# Minibinder substitutions against a LAGLIDADG homing endonuclease

The starting design was a helical minibinder of 67 residues that laid its second and third helices against the target, a LAGLIDADG homing endonuclease or possibly one domain of it.

Target sequence: MENNHECIICGNGYYACNKCNKINSWRRYVDTPSCYQLYLIIEEYMHEVISKVEARKLLANIGITSETLKKKDYKESVYNVLADITNLKNSTINKKTK

Starting binder: MEEEELSESVRRIIRFLIQYVEDNPGGTTKSQIFNTLLEEFPEEDSDVLFEGFERFLEYRRRRRRRQ

Backbone model:
Amino acid sequence: MENNHECIICGNGYYACNKCNKINSWRRYVDTPSCYQLYLIIEEYMHEVISKVEARKLLANIGITSETLKKKDYKESVYNVLADITNLKNSTINKKTK
Amino acid sequence: MEEEELSESVRRIIRFLIQYVEDNPGGTTKSQIFNTLLEEFPEEDSDVLFEGFERFLEYRRRRRRRQ
Repeated sequence: MENNHECIICGNGYYACNKCNKINSWRRYVDTPSCYQLYLIIEEYMHEVISKVEARKLLANIGITSETLKKKDYKESVYNVLADITNLKNSTINKKTK
Repeated sequence: MEEEELSESVRRIIRFLIQYVEDNPGGTTKSQIFNTLLEEFPEEDSDVLFEGFERFLEYRRRRRRRQ
């Protein structure tokens, strides 16, 4: 079983049967339910369905805070949004040097 | 129109989500609904979880259209 998809949240490769995806199209986008949870939170925040404060609470409820957020766990665009929601920029911003 | 046969697990998920929304009338977002789903069914297969979640959302969309 070889990976044929890349998670839009974490960037990890995963396998999903393209011919077997009759009812669970979510595997075309993410590898785990946890990544799907993040996708929903980010989408709702970006479309202004929820506020930044509410998004931060939802993230904290699943263990994601400015202190646990790791750049290596996510695709860059996702990390940047999560860093914004968790206010990481207030403590570590302007480090775009590598 | 042919009705799809739903597993017992999927039916339990849909029933749970209906109750959850009724218990939270101030408004619930997809992320809140999905979060409570994961908390209630931590050992459930991901494909079953997503089937129940997506069917519940479709049920809600159809009900609103009937107005």

The binder's Phe34, Phe50 and Phe53 covered a largely hydrophobic patch formed by target Trp26, Pro33, Tyr36 and Leu40. On one side, binder Thr29, Lys30 and Ser31 hydrogen-bonded to target Glu44; on the other, binder Asp47 formed a salt bridge with target Arg27.

All structures and binding effects here came from computation rather than measurement. Each candidate was made from, and compared with, the incumbent, the best design so far. Residues belong to the binder unless marked as the target's.

## Candidate 1

Changing glutamate 51 to phenylalanine, phenylalanine 53 to tyrosine, glutamate 54 to glycine and arginine 55 to alanine was predicted to weaken binding. No reliable bound structure emerged. Previously, Glu51 had touched target Ile23, Phe53 had rested on target Tyr36 and Leu40, and Glu54 had hydrogen-bonded to that tyrosine. Glycine may have loosened the third helix, but no substitution was tested alone.

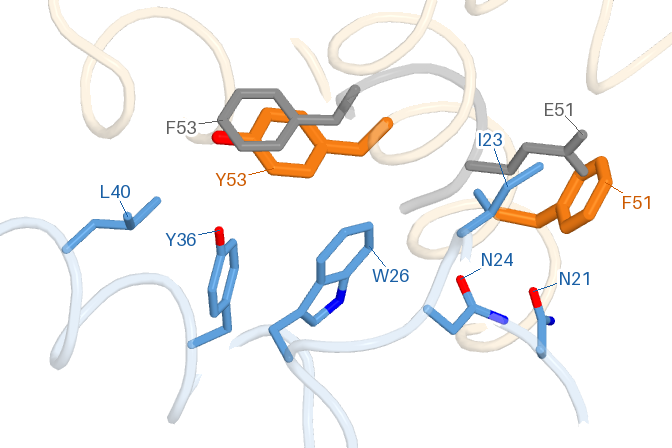
Phenylalanine 53 to tyrosine and glutamate 51 to phenylalanine near target Ile23, Tyr36 and Leu40, with old side chains gray, new ones orange and target residues blue. Here and below, any dashes link polar atoms that lie close in one sampled model; only those that persist from model to model count as bonds in the text.

## Candidate 2

This candidate took asparagine 35 to leucine, serine 46 to alanine and aspartate 47 to asparagine. It was predicted to bind more weakly. Leu35 gained contact with target Gln37 and Asn61, but Ala46 lost target Trp26, and neutral Asn47 gave up the salt bridge to target Arg27. Glu54's hydrogen bond also disappeared. Losing the charge pair was a plausible cost.

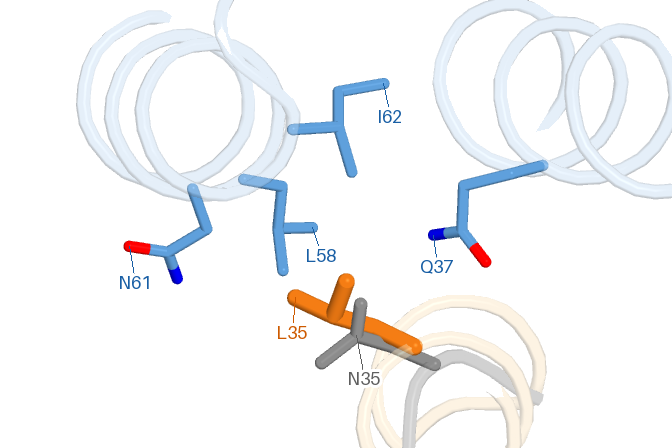
Asparagine 35 to leucine beside target Gln37, Leu58, Asn61 and Ile62.

## Candidate 3

A single substitution, phenylalanine 50 to methionine, was predicted to tighten binding, and the candidate became the incumbent. Met50 kept the ring's contacts with target Trp26 and Tyr36 but left target Pro33, while Glu54 lost its bond to target Tyr36. These losses did not explain the gain; a flexible, sulfur-containing side chain may simply have fitted better against the aromatic rings.

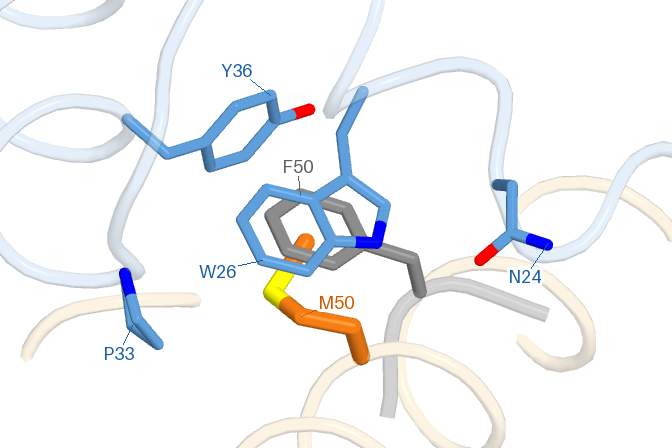
Phenylalanine 50 to methionine among target Trp26, Pro33 and Tyr36.

## Candidate 4

Glutamine 32 to asparagine, leucine 38 to methionine, glutamate 39 to glutamine and methionine 50 to leucine were together predicted to be harmful. Leu50 reached target Pro33 as well as Trp26 and Tyr36, and the other substitutions involved only marginal contacts. Elsewhere, Ser31 rearranged its hydrogen bonds and Thr29 lost its bond to target Glu44, so the cost may have arisen away from position 50.

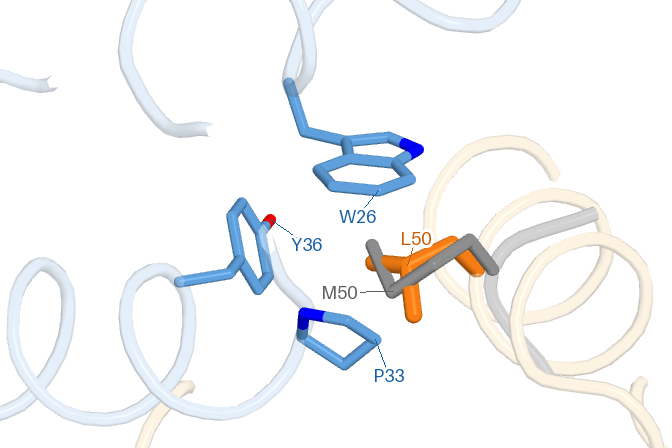
Methionine 50 to leucine with target Trp26, Pro33 and Tyr36.

## Candidate 5

With leucine 38 to tyrosine, glutamate 39 to glutamine and serine 46 to glutamate, the design was predicted to bind more weakly. Tyr38 and Gln39 only grazed the target, and Glu46 lay against target Pro33 as serine had. Ser31 lost a backbone hydrogen bond to target Gln37, but the contacts otherwise offered little explanation.

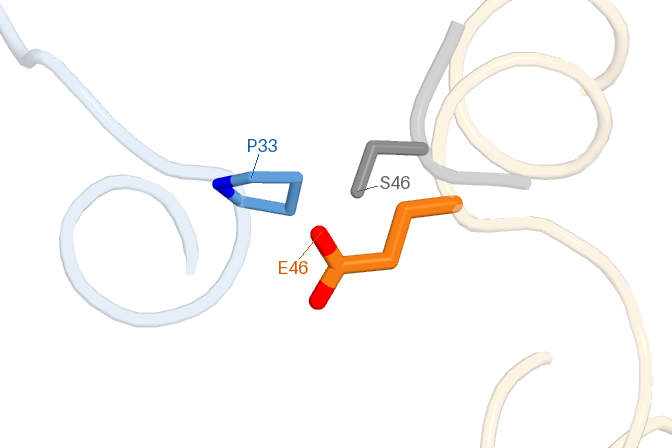
Serine 46 to glutamate next to target Pro33.

## Candidate 6

Here the substitutions were glycine 27 to glutamine, serine 46 to aspartate, glutamate 54 to methionine and tyrosine 59 to tryptophan. The result was predicted to bind more tightly and replaced the incumbent. Glu54 had been hydrogen-bonding to the backbone of target Trp26, whereas Met54 packed against target Trp26 and Tyr36. Asp46 stayed on target Pro33, and positions 27 and 59 made no lasting contact. Better burial of the aromatic patch was a likely, though not isolated, cause.

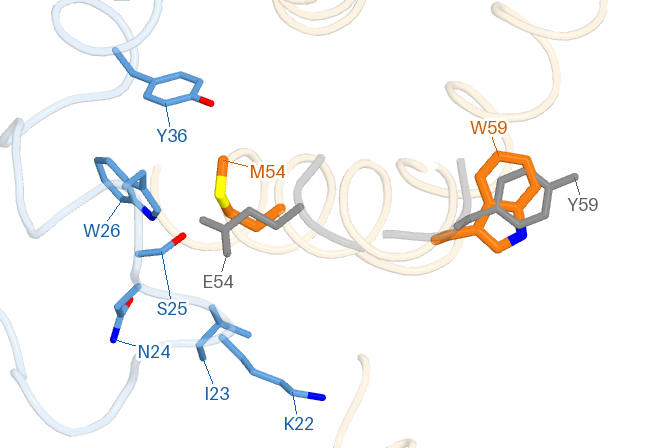
Glutamate 54 to methionine and tyrosine 59 to tryptophan, shown with target Ile23, Trp26 and Tyr36.

## Candidate 7

On its own, phenylalanine 34 to tryptophan was predicted to be very harmful. Phenylalanine had nestled among target Pro33, Tyr36, Gln37 and Leu40; tryptophan kept only Gln37. The disturbance spread, with Met54 leaving target Tyr36 and Glu51 leaving target Ile23. The larger ring probably could not fit this central site.

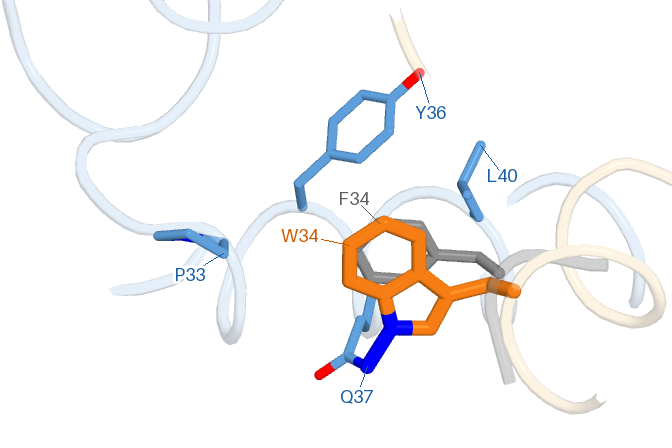
Phenylalanine 34 to tryptophan facing target Pro33, Tyr36, Gln37 and Leu40.

## Candidate 8

Threonine 29 to serine, serine 31 to alanine and asparagine 35 to serine were jointly predicted to be helpful, and all were carried forward. Ser29 kept the hydrogen bond to target Glu44 but left target Val49 and Ile50. Ala31 retained its packing against target Leu40 and Ile41 and its backbone bond to target Glu44. Ser35 traded target Leu58 and Asn61 for a hydrogen bond to target Gln37, which Leu38 now also touched. Smaller side chains may have let the second helix settle more comfortably.

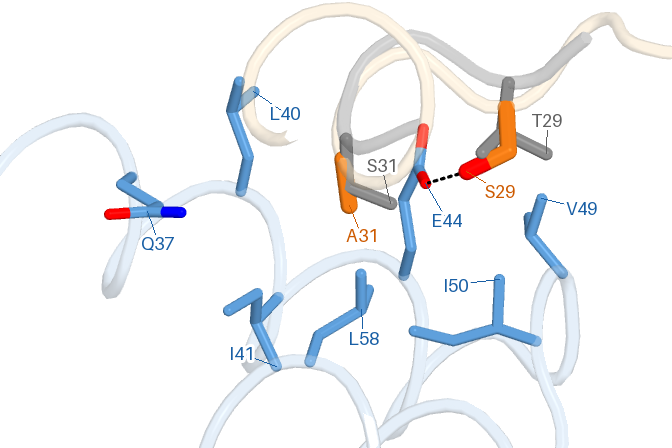
Serine 31 to alanine and threonine 29 to serine near target Leu40, Ile41, Glu44 and Ile50.

## Candidate 9

The combination of serine 29 to lysine, alanine 31 to phenylalanine, phenylalanine 53 to histidine and methionine 54 to leucine was predicted to bind far more weakly. New contacts did form: Lys29 paired with target Glu54, Phe31 reached target Leu58 and Ile62, and His53 hydrogen-bonded to target Tyr36. However, the binder shifted, Leu54 lacked methionine's contact with that tyrosine, and Phe34 left target Pro33. Bulk at position 31 may have pushed the core out of register.

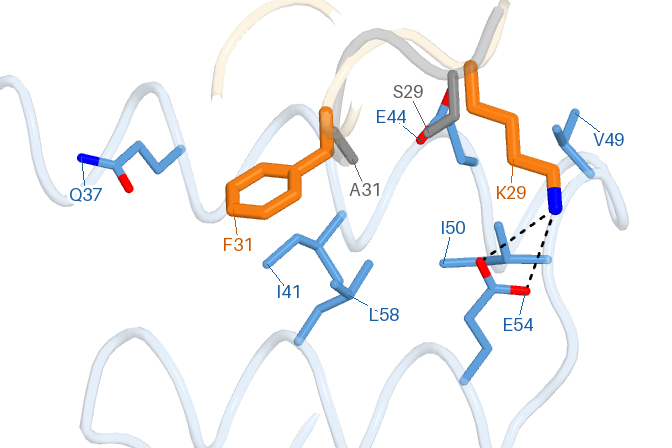
Alanine 31 to phenylalanine and serine 29 to lysine beside target Ile41, Glu44, Glu54 and Leu58.

## Candidate 10

Substituting lysine 30 to tyrosine, alanine 31 to tyrosine, glutamate 39 to aspartate and methionine 54 to glutamine gave much weaker predicted binding. Both tyrosines lost contact with target Leu40, although their backbones still bonded to target Glu44. The shorter Asp39 dropped a hydrogen bond to target Asn61, and polar Gln54 only skimmed the surface that methionine had covered. Hydrophobic packing thus seemed to suffer at both ends of the interface.

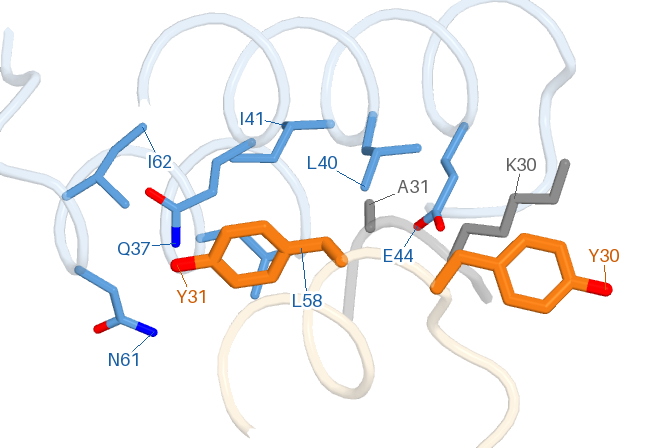
Alanine 31 to tyrosine and lysine 30 to tyrosine near target Leu40, Ile41 and Glu44.

## Candidate 11

Phenylalanine 53 to isoleucine, the only substitution, was predicted to bind much more weakly. The ring had spanned target Tyr36 and Leu40, while isoleucine made no stable contact. Ser35 and Leu38 also let go of target Gln37. Hydrophobicity alone appeared insufficient, perhaps because the short, branched side chain lacked the ring's reach and flat face.

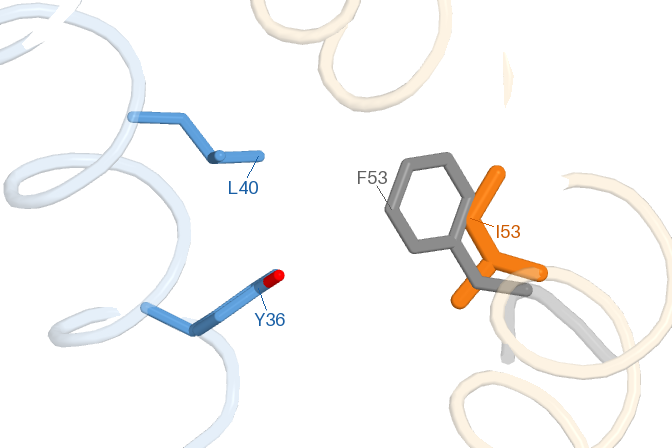
Phenylalanine 53 to isoleucine opposite target Tyr36 and Leu40.

## Candidate 12

This candidate combined alanine 31 to phenylalanine, glutamine 32 to valine, phenylalanine 34 to methionine and arginine 55 to lysine. The set was predicted to be strongly harmful. Met34 missed target Leu40, and Lys55 lost arginine's contact with target Ile23. Ser29 and the backbones at positions 30 and 31 all lost their hydrogen bonds to target Glu44. A new salt bridge from Lys30 to that glutamate apparently did not compensate.

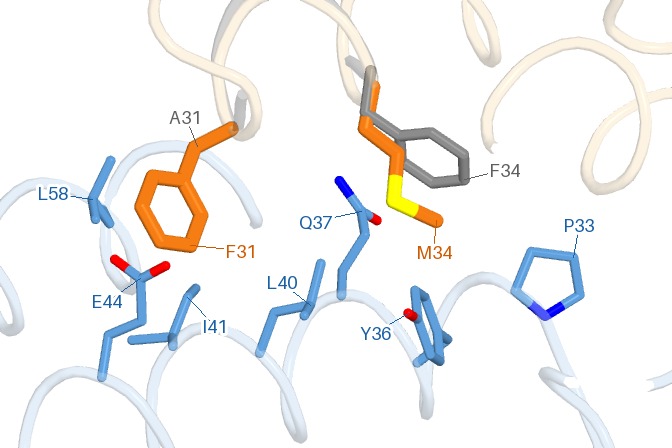
Alanine 31 to phenylalanine and phenylalanine 34 to methionine near target Tyr36, Leu40 and Glu44, with the old binder laid onto the new pose.

## Candidate 13

After serine 29 to tyrosine, alanine 31 to tyrosine, phenylalanine 34 to glutamate and phenylalanine 53 to valine, predicted binding was far weaker. The binder could not be placed with confidence, so its new contacts were unknown. Both rings that had covered target Tyr36 and Leu40 were gone, one replaced by a charge, and the added tyrosines may have crowded target Glu44.

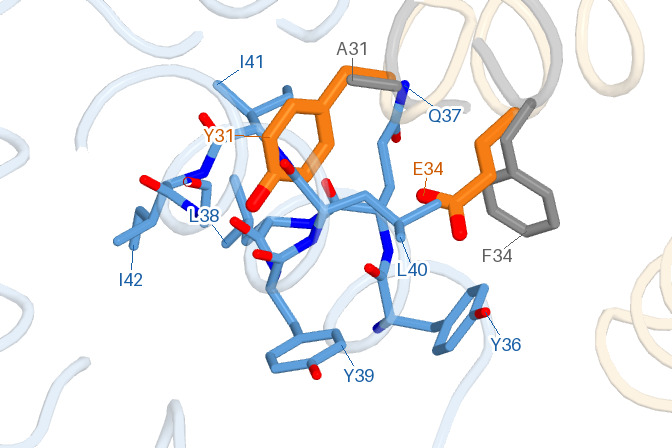
Phenylalanine 34 to glutamate and alanine 31 to tyrosine near target Tyr36, Gln37, Leu40 and Ile41, with the variant laid onto the earlier design's pose.

## Candidate 14

Lysine 30 to aspartate, serine 35 to aspartate and glutamate 44 to alanine together yielded a design predicted to bind more weakly. Asp30 kept the backbone bond to target Glu44 but lost target Leu40 and set a negative charge beside that glutamate, a likely source of repulsion. Asp35 preserved the hydrogen bond to target Gln37. The binder's own position 44 stayed clear of the target.

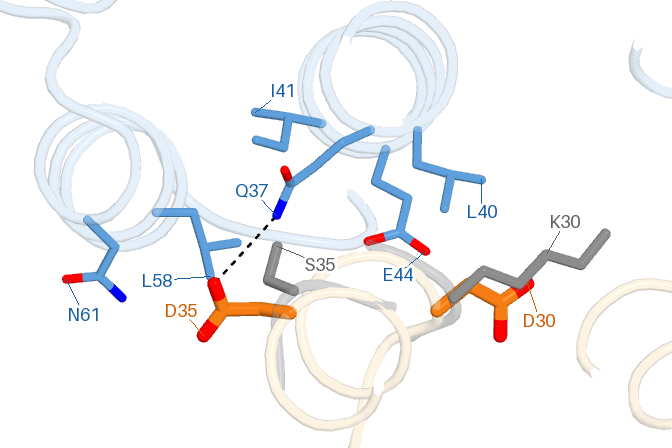
Serine 35 to aspartate and lysine 30 to aspartate beside target Gln37, Leu40 and Glu44.

## Candidate 15

Valine 21 to alanine was predicted to be harmless, leaving binding about the same, and the incumbent stayed. This position lay in the first helix, where neither side chain made steady contact with the target.

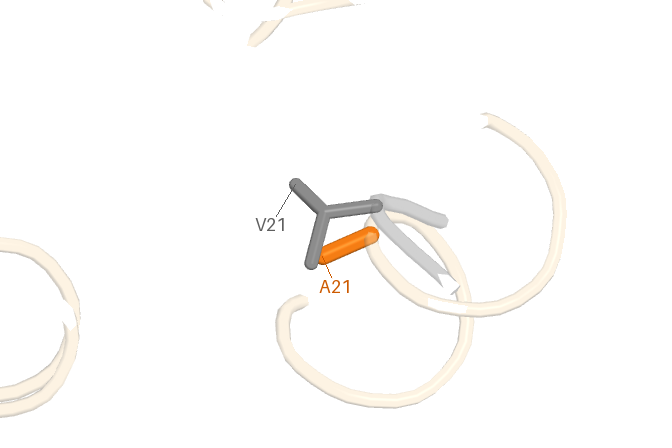
Valine 21 to alanine, with no target residue close enough to be drawn.

## Candidate 16

A design bearing lysine 30 to alanine, phenylalanine 34 to isoleucine, aspartate 46 to glutamine and phenylalanine 53 to valine was predicted to bind far more weakly. No dependable binding position was found. Lys30, Phe34 and Phe53 had all packed against target Leu40, and their shorter replacements probably left the patch poorly covered.

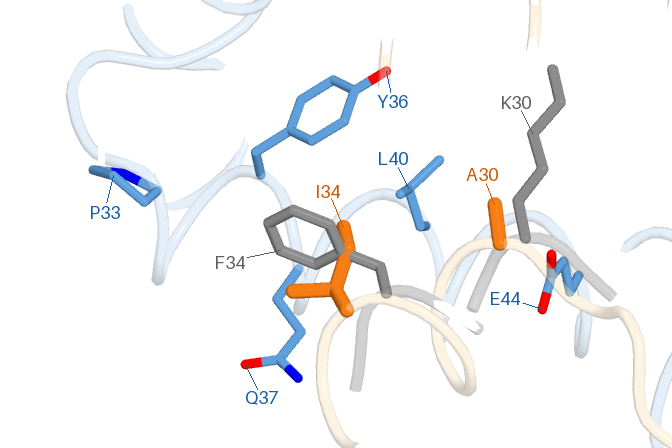
Phenylalanine 34 to isoleucine and lysine 30 to alanine near target Pro33, Tyr36, Leu40 and Glu44.

## Candidate 17

Glutamate 51 to alanine left predicted binding essentially unchanged and was not carried forward. Glutamate had leaned on target Ile23, which alanine no longer reached, suggesting that this peripheral contact contributed little.

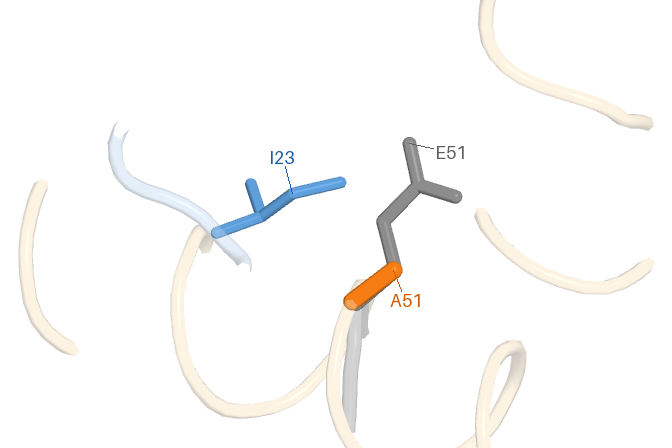
Glutamate 51 to alanine next to target Ile23.

## The best design

Candidate 8 was the best overall, carrying the substitutions of candidates 3 and 6 along with its own. It had a confidently modelled interface and was predicted to bind far more tightly than the starting design.

Final binder: MEEEELSESVRRIIRFLIQYVEDNPGQTSKAQIFSTLLEEFPEEDDDVLMEGFMRFLEWRRRRRRRQ

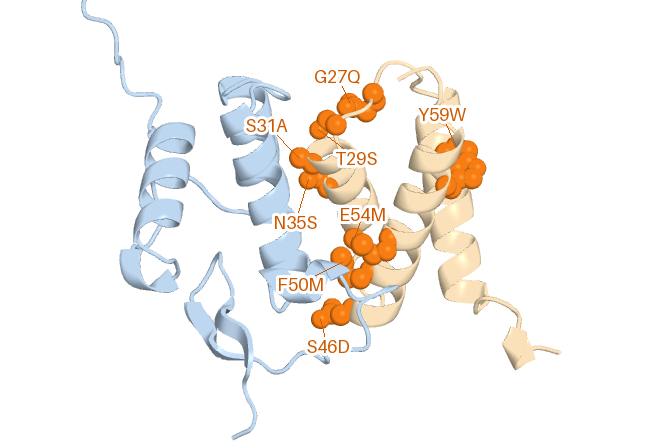
The whole final complex, with the target pale blue, the binder pale orange and side chains that differ from the start as orange spheres.

## What the target wants from a binder

The predictions favored close hydrophobic coverage of target Trp26, Pro33, Tyr36 and Leu40. The clearest evidence, from single substitutions, supported phenylalanine over tryptophan at binder position 34, phenylalanine over isoleucine at 53, and methionine over phenylalanine at 50. Methionine also appeared to suit position 54, though it was only tested alongside other changes.

Around that core, combined substitutions pointed toward small residues at 29, 31 and 35, with hydrogen bonds to target Glu44 and Gln37 intact. They also supported keeping Lys30 against target Leu40 and Asp47 paired with target Arg27. Positions 21 and 51 tolerated alanine.

The predictions argued against replacing either central phenylalanine and, less directly, against an aromatic ring at 31 or a negative charge at 30. Extra contacts at the rim did not rescue designs in which the core packing or the bonds to target Glu44 were disturbed.